Mutating a nanobody against Alcanivorax CsgE

The target is CsgE from Alcanivorax, a component of the system that exports and assembles bacterial curli fibers.

Target sequence: MWRAPRTALCITALFCLPPPATAQNEMDMGLVVDQTISPVGKRFYQQFSSERHYLFPDTPFTVAIYEQPSARSGSIITIKAFDTPLKRFVLSFAYHWDDDRVQALVRAVEIEVRRLKLNSLLVNNPDLAKDGY

Starting nanobody sequence: QVQLQESGGGLVQAGGSLRLSCAASGTIRRIESMGWYRQAPGKEREFVAAISHSGGANYADSVKGRFTISRDNAKNTVYLQMNSLKPEDTAVYYCAVVVTDDDTFESREYWGQGTQVTVSS

The predicted pose of the binder on its target:
């Protein structure tokens, strides 16, 4: 009487429960802060921000995009979170990254942001590491 | 580890045309963009045109409608078709290539030695 219903209900109920978007972060969603300067930088910001909203609509983490224009090749982009540089690269004057390329960068940044936040929590709250069983 | 070889410069009358070529060779993982810059005597080097791996192109305002950039990914070669040339286009034209690491997104820039373009009145 007890075997099939409880096992199927637990698995099915977990997948059918409310989506995370209802409870978390709609009012506290992380931003992509625009610190770009050039038209190419603005296009990169817009594409990065758009892809991040698509891939991680519920992210609570703010990232910032900084630009240092270069006279030779384009701009140097620095992406930061928690005042920590995560990525630094040259954005060419012919900025035309495929959406797939921008998505790969967005995923890489999000992984590093989450890693930084987790490390911060463990350092400041040792009891969380005890419960991380 | 990347070498660039430019060609196609020379002397041409105003209103004429030239086609520049630049071939990249060496140890190349991904060429994110290829482009052209120019430097006239007594002036700073300026952007002319660039093209991404996917074929997206960008031009300086001064050359829009007159210059066309194209790229052959199989040959790692970029071309600049320069039409309706003006004396103001007289400069040394430099090929530039941006190579990006797929995993870290770190970039490196490589520059050609330049080719002279002279447009006479």
């Amino acid at each position: 009487m007890w075997r099939a219903p409880r096992t199927a209900l637990c698995i099915t109920a977990l997948f059918c429960l409310p989506p995370p978007a209802t409870a978390q972060n709609e009012m506290d969603m992380g931003l992509v802060v625009d610190q770009t300067i050039s038209p190419v930088g603005k296009r990169f910001y817009q594409q990065f921000s758009s892809e991040r909203h698509y891939l991680f609509p519920d992210t609570p983490f703010t990232v910032a995009i900084y630009e240092q224009p270069s006279a030779r090749s384009g701009s140097i982009i620095t992406i930061k979170a928690f005042d920590t540089p995560l990525k630094r690269f040259v954005l060419s004057f012919a900025y035309h990254w495929d959406d797939d390329r921008v998505q790969a960068l967005v995923r890489a940044v999000e992984i590093e942001v989450r890693r930084l936040k987790l490390n911060s929590l463990l350092v400041n709250n040792p009891d969380l590491a005890k419960d991380g069983y | 580890q990347v070498q660039l070889q430019e060609s196609g410069g020379g002397l041409v009358q105003a209103g004429g045309s030239l086609r520049l070529s630049c071939a990249a060779s060496g140890t190349i993982r991904r060429i994110e963009s290829m482009g052209w810059y120019r430097q006239a005597p007594g002036k700073e080097r300026e952007f002319v045109a660039a093209i991404s791996h996917s074929g997206g192109a960008n031009y300086a305002d001064s050359v829009k409608g007159r210059f066309t950039i194209s790229r052959d990914n199989a040959k790692n070669t970029v071309y600049l078709q320069m039409n309706s040339l003006k004396p103001e286009d007289t400069a040394v034209y430099y090929c530039a290539v941006v190579v990006t690491d797929d995993d870290t997104f770190e970039s490196r820039e490589y520059w050609g030695q330049g080719t002279q373009v002279t447009v006479s009145s």

The site on CsgE comprises a strand from K87 to V90, loop segments from R72 to G74 and from S92 to W97, and the helical residues R43, R101, A104 and L105. All structures and binding changes here come from computer prediction, not laboratory measurement. Residues are numbered sequentially, without an antibody numbering scheme.

Each round mutates the best design so far, called the reference, and is compared with it. The first reference is the starting nanobody, which has no reliable placement on CsgE, so its contacts are unknown.

Round 1 makes A50->V + D102->T, enlarging a small side chain in the nanobody's second binding loop, CDR2, and removing a charge from its third, CDR3. The predicted effect is negative. The variant cannot be placed reliably either, so no contact explains the result, and both mutations are dropped.

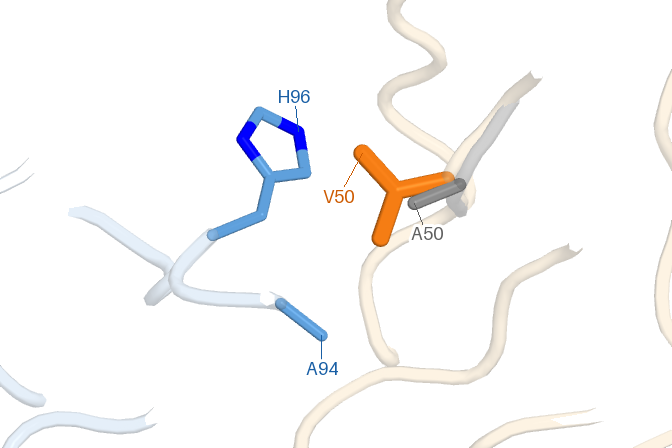
A50->V with the old binder laid onto the new pose, showing the old side chain in gray, the new one in orange, and target A94 and H96 in blue. Throughout, dashed lines are the polar contacts of just the one model drawn; only those that persist from model to model count as bonds in the text.

Round 2, N58->F + F105->V, puts an aromatic ring in place of a CDR2 amide and takes a ring out of CDR3. Predicted binding is weaker. The pose remains uncertain, and either mutation could be responsible.

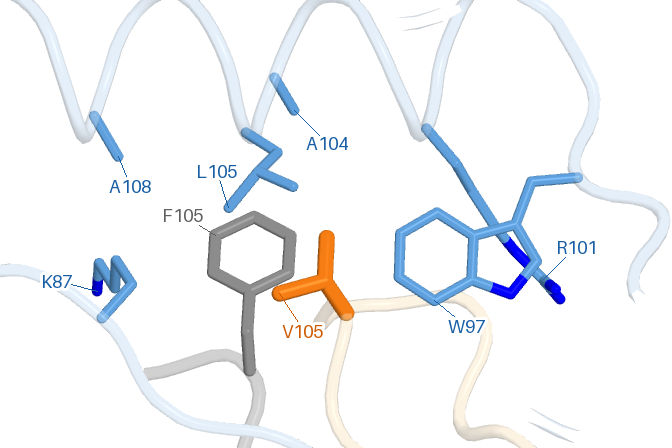
F105->V with target K87, W97, R101, A104, L105 and A108.

In round 3, S54->D replaces a small, neutral hydroxyl in CDR2 with a carboxylate. The predicted effect is negative. A charge may be unwelcome here, although without a dependable pose it cannot be tied to any target residue.

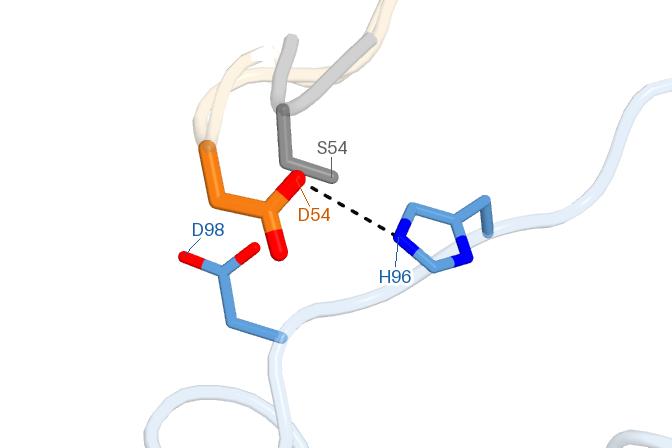
S54->D with target H96 and D98.

Round 4 tries D102->E + F105->L in CDR3, lengthening an acidic side chain and exchanging an aromatic one for an aliphatic one. The pair weakens predicted binding and leaves the placement unresolved. Preserving charge and hydrophobic character does not guarantee a harmless mutation.

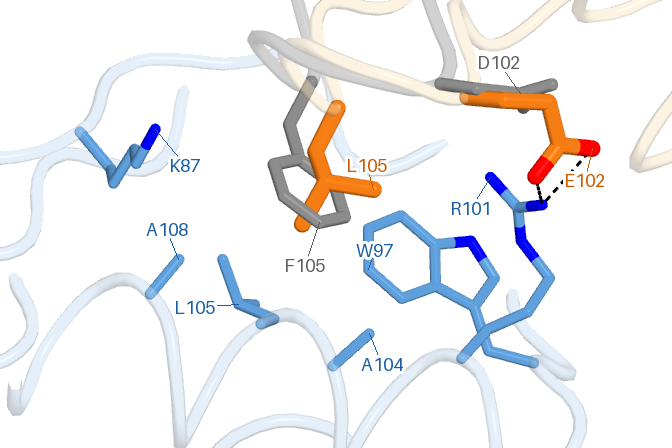
D102->E + F105->L with target residues including K87, W97, R101 and L105.

Round 5 makes T104->S + S107->N, removing a methyl group at one CDR3 position and swapping a hydroxyl for an amide at another. The predicted effect is negative. Both positions stay polar, and no trustworthy interface emerges to show why the exchange matters.

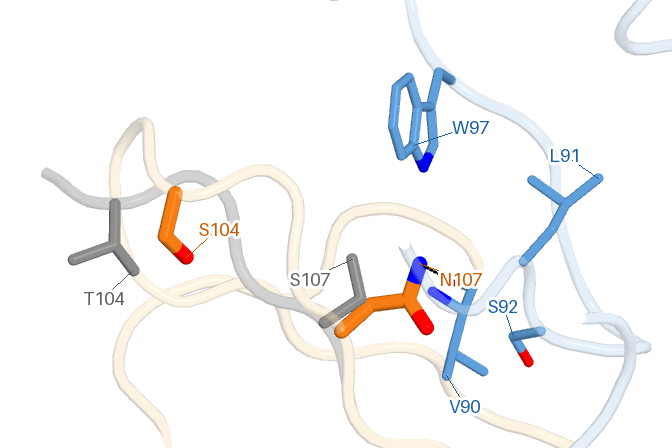
T104->S + S107->N with target V90, L91, S92 and W97, the old binder laid onto the new pose.

In round 6, T104->D + E109->R rearranges the charges of CDR3, adding an acid and turning an existing acid into a base. Predicted binding comes out weaker. With the complex still ill defined, neither charge change can be singled out.

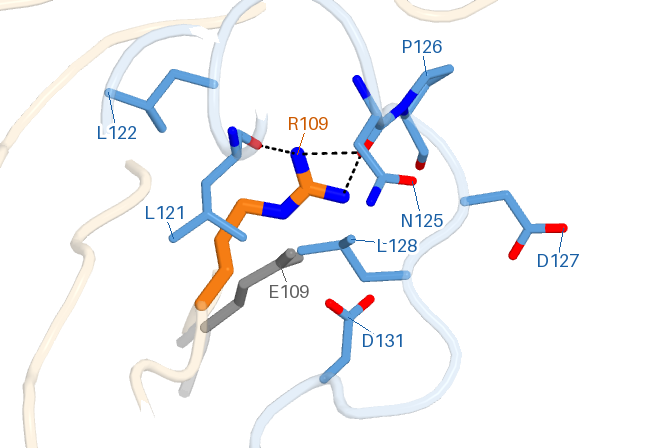
E109->R with target residues including L121, L122, D127 and D131, the old binder laid onto the new pose.

Round 7 pairs R30->M + F105->L, removing a positive charge from CDR1 while replacing the CDR3 ring with leucine. The predicted effect is negative, and the nanobody finds no settled position. Leucine at 105 has now appeared with two different partners, but its own effect remains unknown.

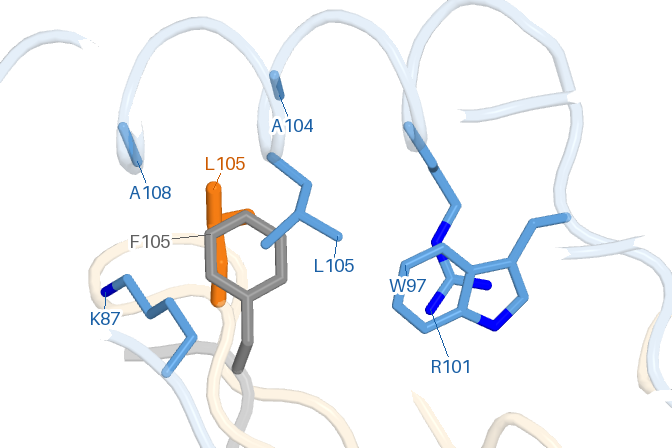
F105->L with target K87, W97, R101, A104, L105 and A108.

Round 8 is F105->P + S107->N. Proline restricts the CDR3 backbone and removes a backbone hydrogen bond donor, while asparagine adds polar bulk. Predicted binding is weaker, with no reliable contacts to interpret. Every variant lacking F105 has fared worse, which suggests that the ring is useful, though each carries a second mutation.

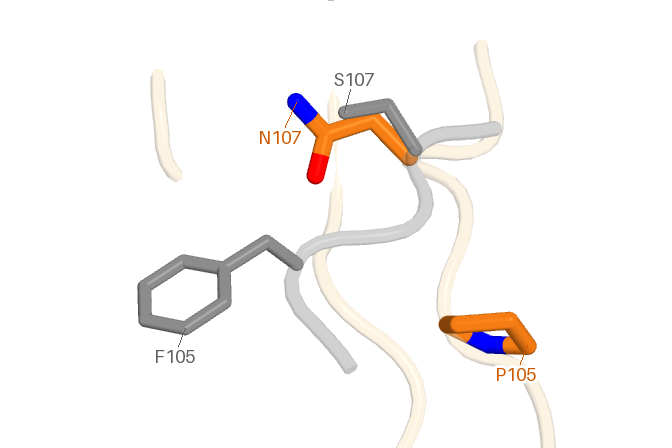
F105->P + S107->N with the old binder laid onto the new pose and no target residue near enough to draw.

Round 9 makes S107->V alone, replacing a CDR3 hydroxyl with a branched hydrophobic group. Its predicted effect is negative, and the pose stays in doubt. Together with the asparagine variants, this hints that position 107 prefers serine's small size or its hydroxyl.

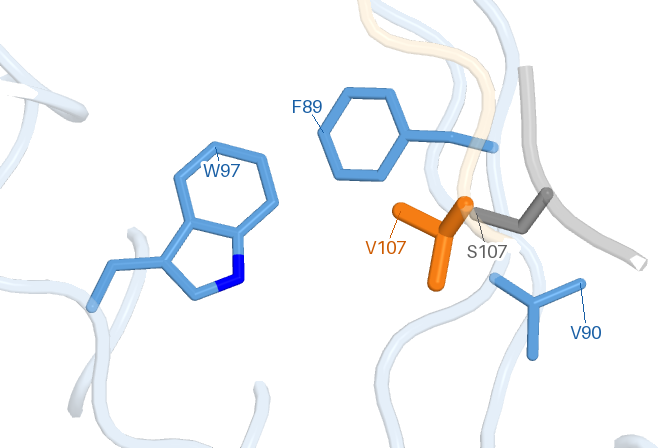
S107->V with target F89, V90 and W97.

In round 10, G56->Q + T104->Y adds bulk to both CDR2 and CDR3. Predicted binding is weaker than for the reference, which is still the starting nanobody. The modelled complex is too uncertain to supply a reason.

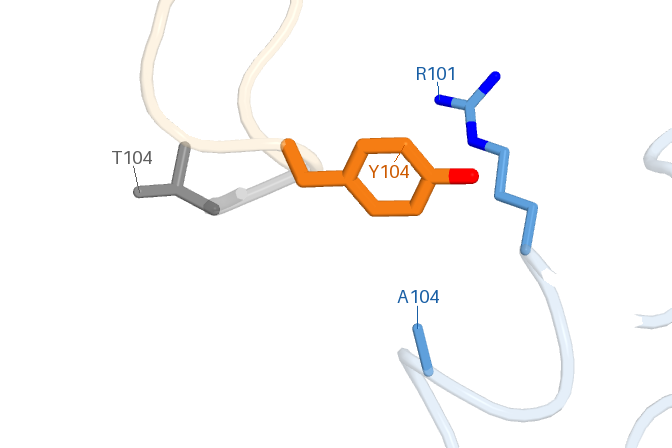
T104->Y with target R101 and A104, the old binder laid onto the new pose.

Round 11 makes V98->I + D103->E, adding one carbon to each of two CDR3 side chains whose contacts are unknown. The predicted effect is large and positive, and this variant becomes the reference.

The nanobody now has a well-defined pose. Its I98 rests against target S73, V90 and S92, while its E103 only grazes target K87. Isoleucine plausibly fills the space where the target's strand and loops meet better than valine does. The contacts make it the likelier contributor, but the two mutations are not tested separately.

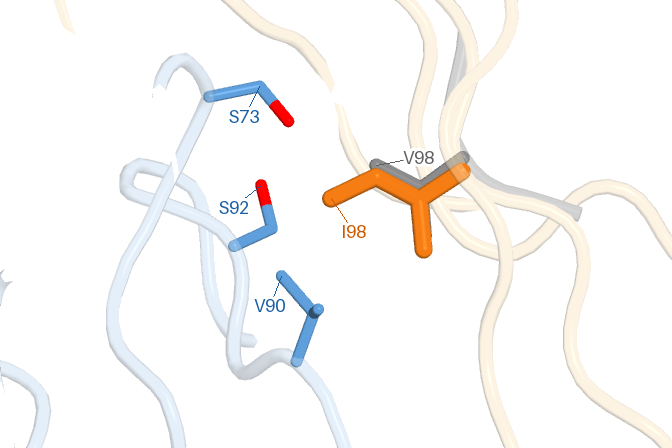
V98->I with target S73, V90 and S92.

Round 12 tries S54->A + I98->F. In the reference, binder S54 lightly brushes target H96 and D98, and binder I98 sits against target S73, V90 and S92. Predicted binding is far weaker, so neither mutation is kept. The defined pose disappears. A rigid phenyl ring may be too large for the space that isoleucine occupies, although the loss of the hydroxyl at 54 could also contribute.

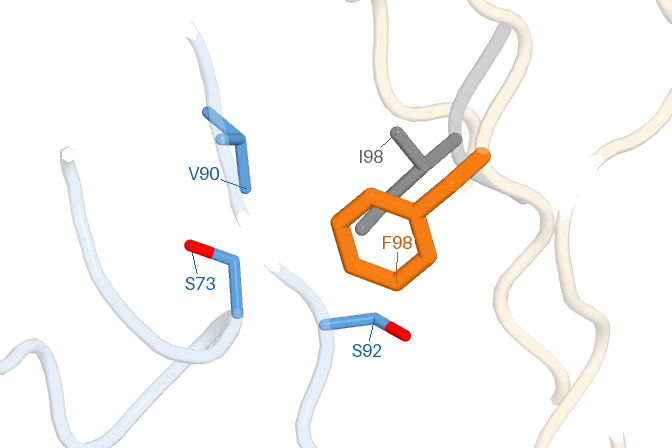
I98->F with target S73, V90 and S92.

Round 13 makes E32->F in CDR1. The glutamate lies against target W97, hydrogen bonds to it, and forms a salt bridge with target R101. The predicted effect is strongly negative, and E32 stays. The variant can no longer be placed with confidence. Phenylalanine could in principle pack against tryptophan, but it can replace neither the hydrogen bond nor the charge pairing. The likely lesson is that a position beside an aromatic target residue can depend on polar chemistry.

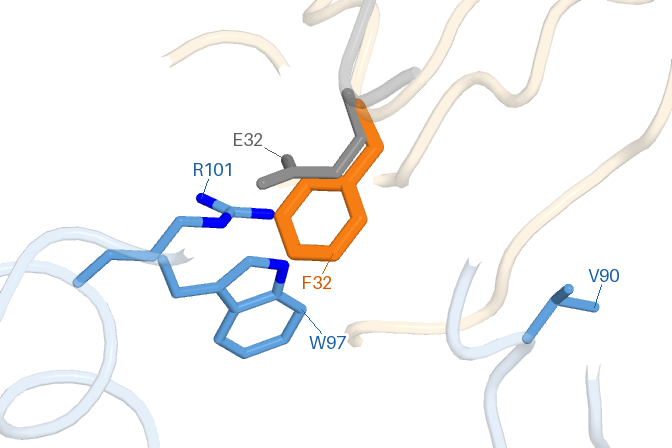
E32->F with target V90, W97 and R101, the variant laid onto the earlier design's pose.

In round 14, E109->D shortens a CDR3 acid by one carbon. The glutamate hydrogen bonds to the backbone of target R72 and S73, and to the S73 side chain. Predicted binding is weaker, and the reference keeps E109.

The aspartate gains a salt bridge with target R72, and it packs against and hydrogen bonds to S73, but the bonds to the target backbone are gone. Elsewhere, binder Y37 comes to rest on target R72, binder R45 is no longer close to that like charge, and binder S107 loses its packing against target V90. Several of these changes look attractive in isolation. They apparently do not make up for glutamate's longer reach to the backbone of this loop.

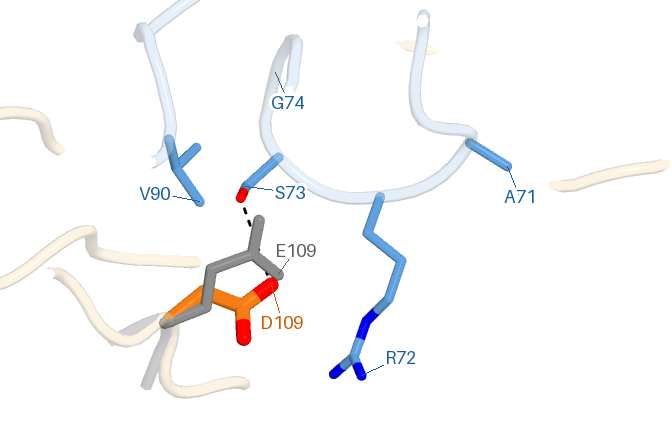
E109->D with target A71, R72, S73, G74 and V90.

Round 15 makes H53->G + G56->Y, removing one CDR2 side chain and adding another. Binder H53 has no consistent contact with CsgE, and G56 only skims target A94 and H96. The predicted effect is positive, and both mutations pass into the new reference.

Y56 now lies against target H96, offering a broad ring where glycine had almost no surface. Other contacts shift too. Binder E109 gains packing against target V90 but loses its bond to the R72 backbone, while binder N58 and F105 stop packing against target A94 and R101, respectively. The new ring contact is a plausible source of the gain, though glycine at 53 might also help by letting the loop adjust.

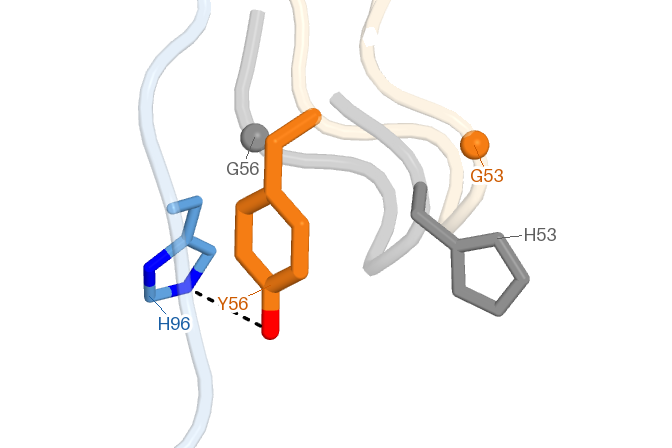
H53->G + G56->Y with target H96.

Round 16 makes T100->M in CDR3, where the threonine has only a glancing contact with target R101. Predicted binding is stronger, and the variant takes over as the reference. M100 nestles against target F89 and W97, while binder S107 and E109 give up their packing against target V90. This mutation comes alone, so the gain belongs to it. Methionine's long, flexible, nonpolar side chain probably reaches an aromatic surface that short, branched threonine cannot cover.

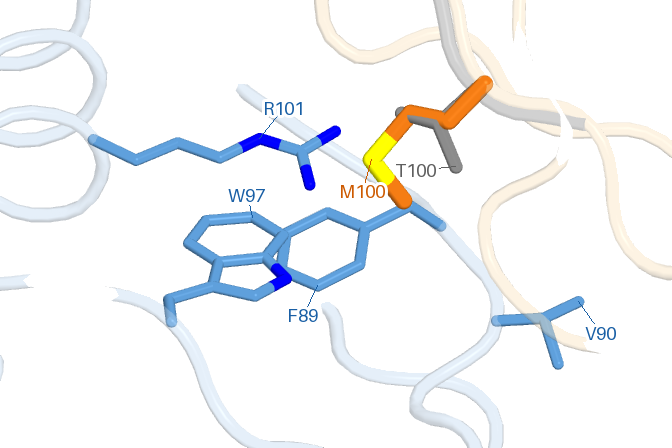
T100->M with target F89, V90, W97 and R101.

Round 17 makes Y56->G, restoring the original residue at a position where the reference's tyrosine lies against target A94 and H96. The predicted effect is large and negative, so Y56 is retained. Glycine keeps only a faint contact with A94. Because G53 and M100 are unchanged, this comparison isolates the tyrosine and shows that it matters in this background, probably by covering the target loop. Glycines at both 53 and 56 may also leave CDR2 too flexible.

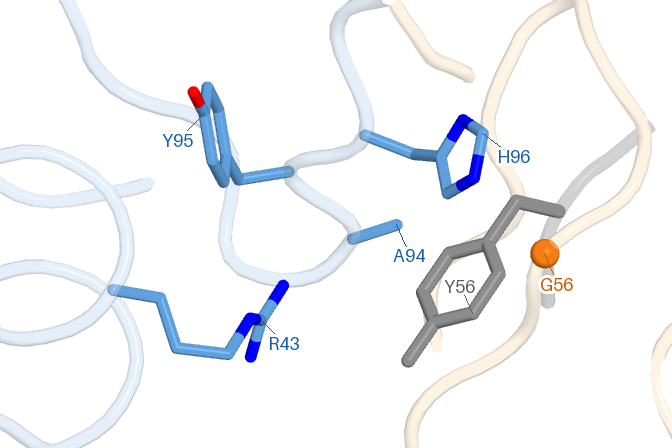
Y56->G with target R43, A94, Y95 and H96.

The best design overall is the one from round 16, carrying H53->G + G56->Y + V98->I + T100->M + D103->E. Its predicted binding is far stronger than that of the starting nanobody, and its interface is modelled with confidence.

Final sequence: QVQLQESGGGLVQAGGSLRLSCAASGTIRRIESMGWYRQAPGKEREFVAAISGSGYANYADSVKGRFTISRDNAKNTVYLQMNSLKPEDTAVYYCAVIVMDDETFESREYWGQGTQVTVSS

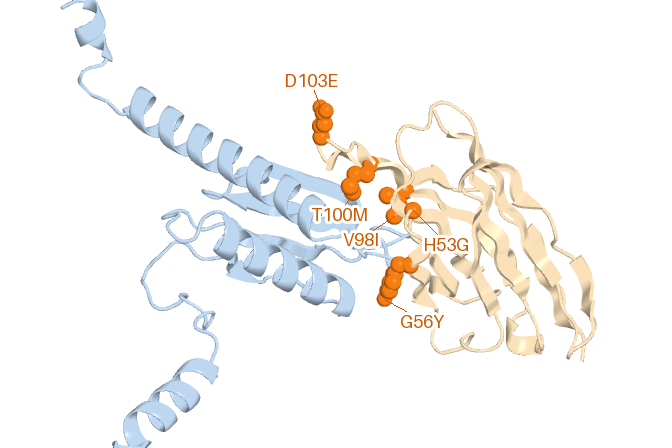
The whole final complex, with the target in pale blue, the binder in pale orange, and the side chains that differ from the start as orange spheres.

Against this site, the predictions favor nonpolar and aromatic side chains sized to their surroundings. On the binder, that means isoleucine at 98 against target S73, V90 and S92, a long, flexible methionine at 100 against target F89 and W97, and a tyrosine at 56 over target A94 and H96. Single mutations support M100 and Y56, whereas the case for I98 rests on paired mutations and contacts. Binder F105, which lies against target W97, A104 and L105, also seems worth keeping. G53 and E103 are carried along without separate evidence of benefit.

The predictions also favor specific polar partners around that packing. Binder E32 engages target W97 and R101, binder D102 also pairs with R101, and binder E109 has the length to reach the backbone of target S73. A small serine at 107 packs against target F89 and bonds to the V90 backbone. Binder N58 bonds to the backbone of target F93, and binder S33 to target S92. The framework aromatics Y37, F47 and W111 together cover target R72, S73 and F93, although no round tests them.

The changes to avoid, by these predictions, are replacing the acid at 32 with a hydrophobic ring, shortening the acid at 109, stripping the ring from 56, and placing aspartate at 54 or valine at 107. With less certainty, the same goes for a bulky aromatic at 98 and for giving up the phenylalanine at 105.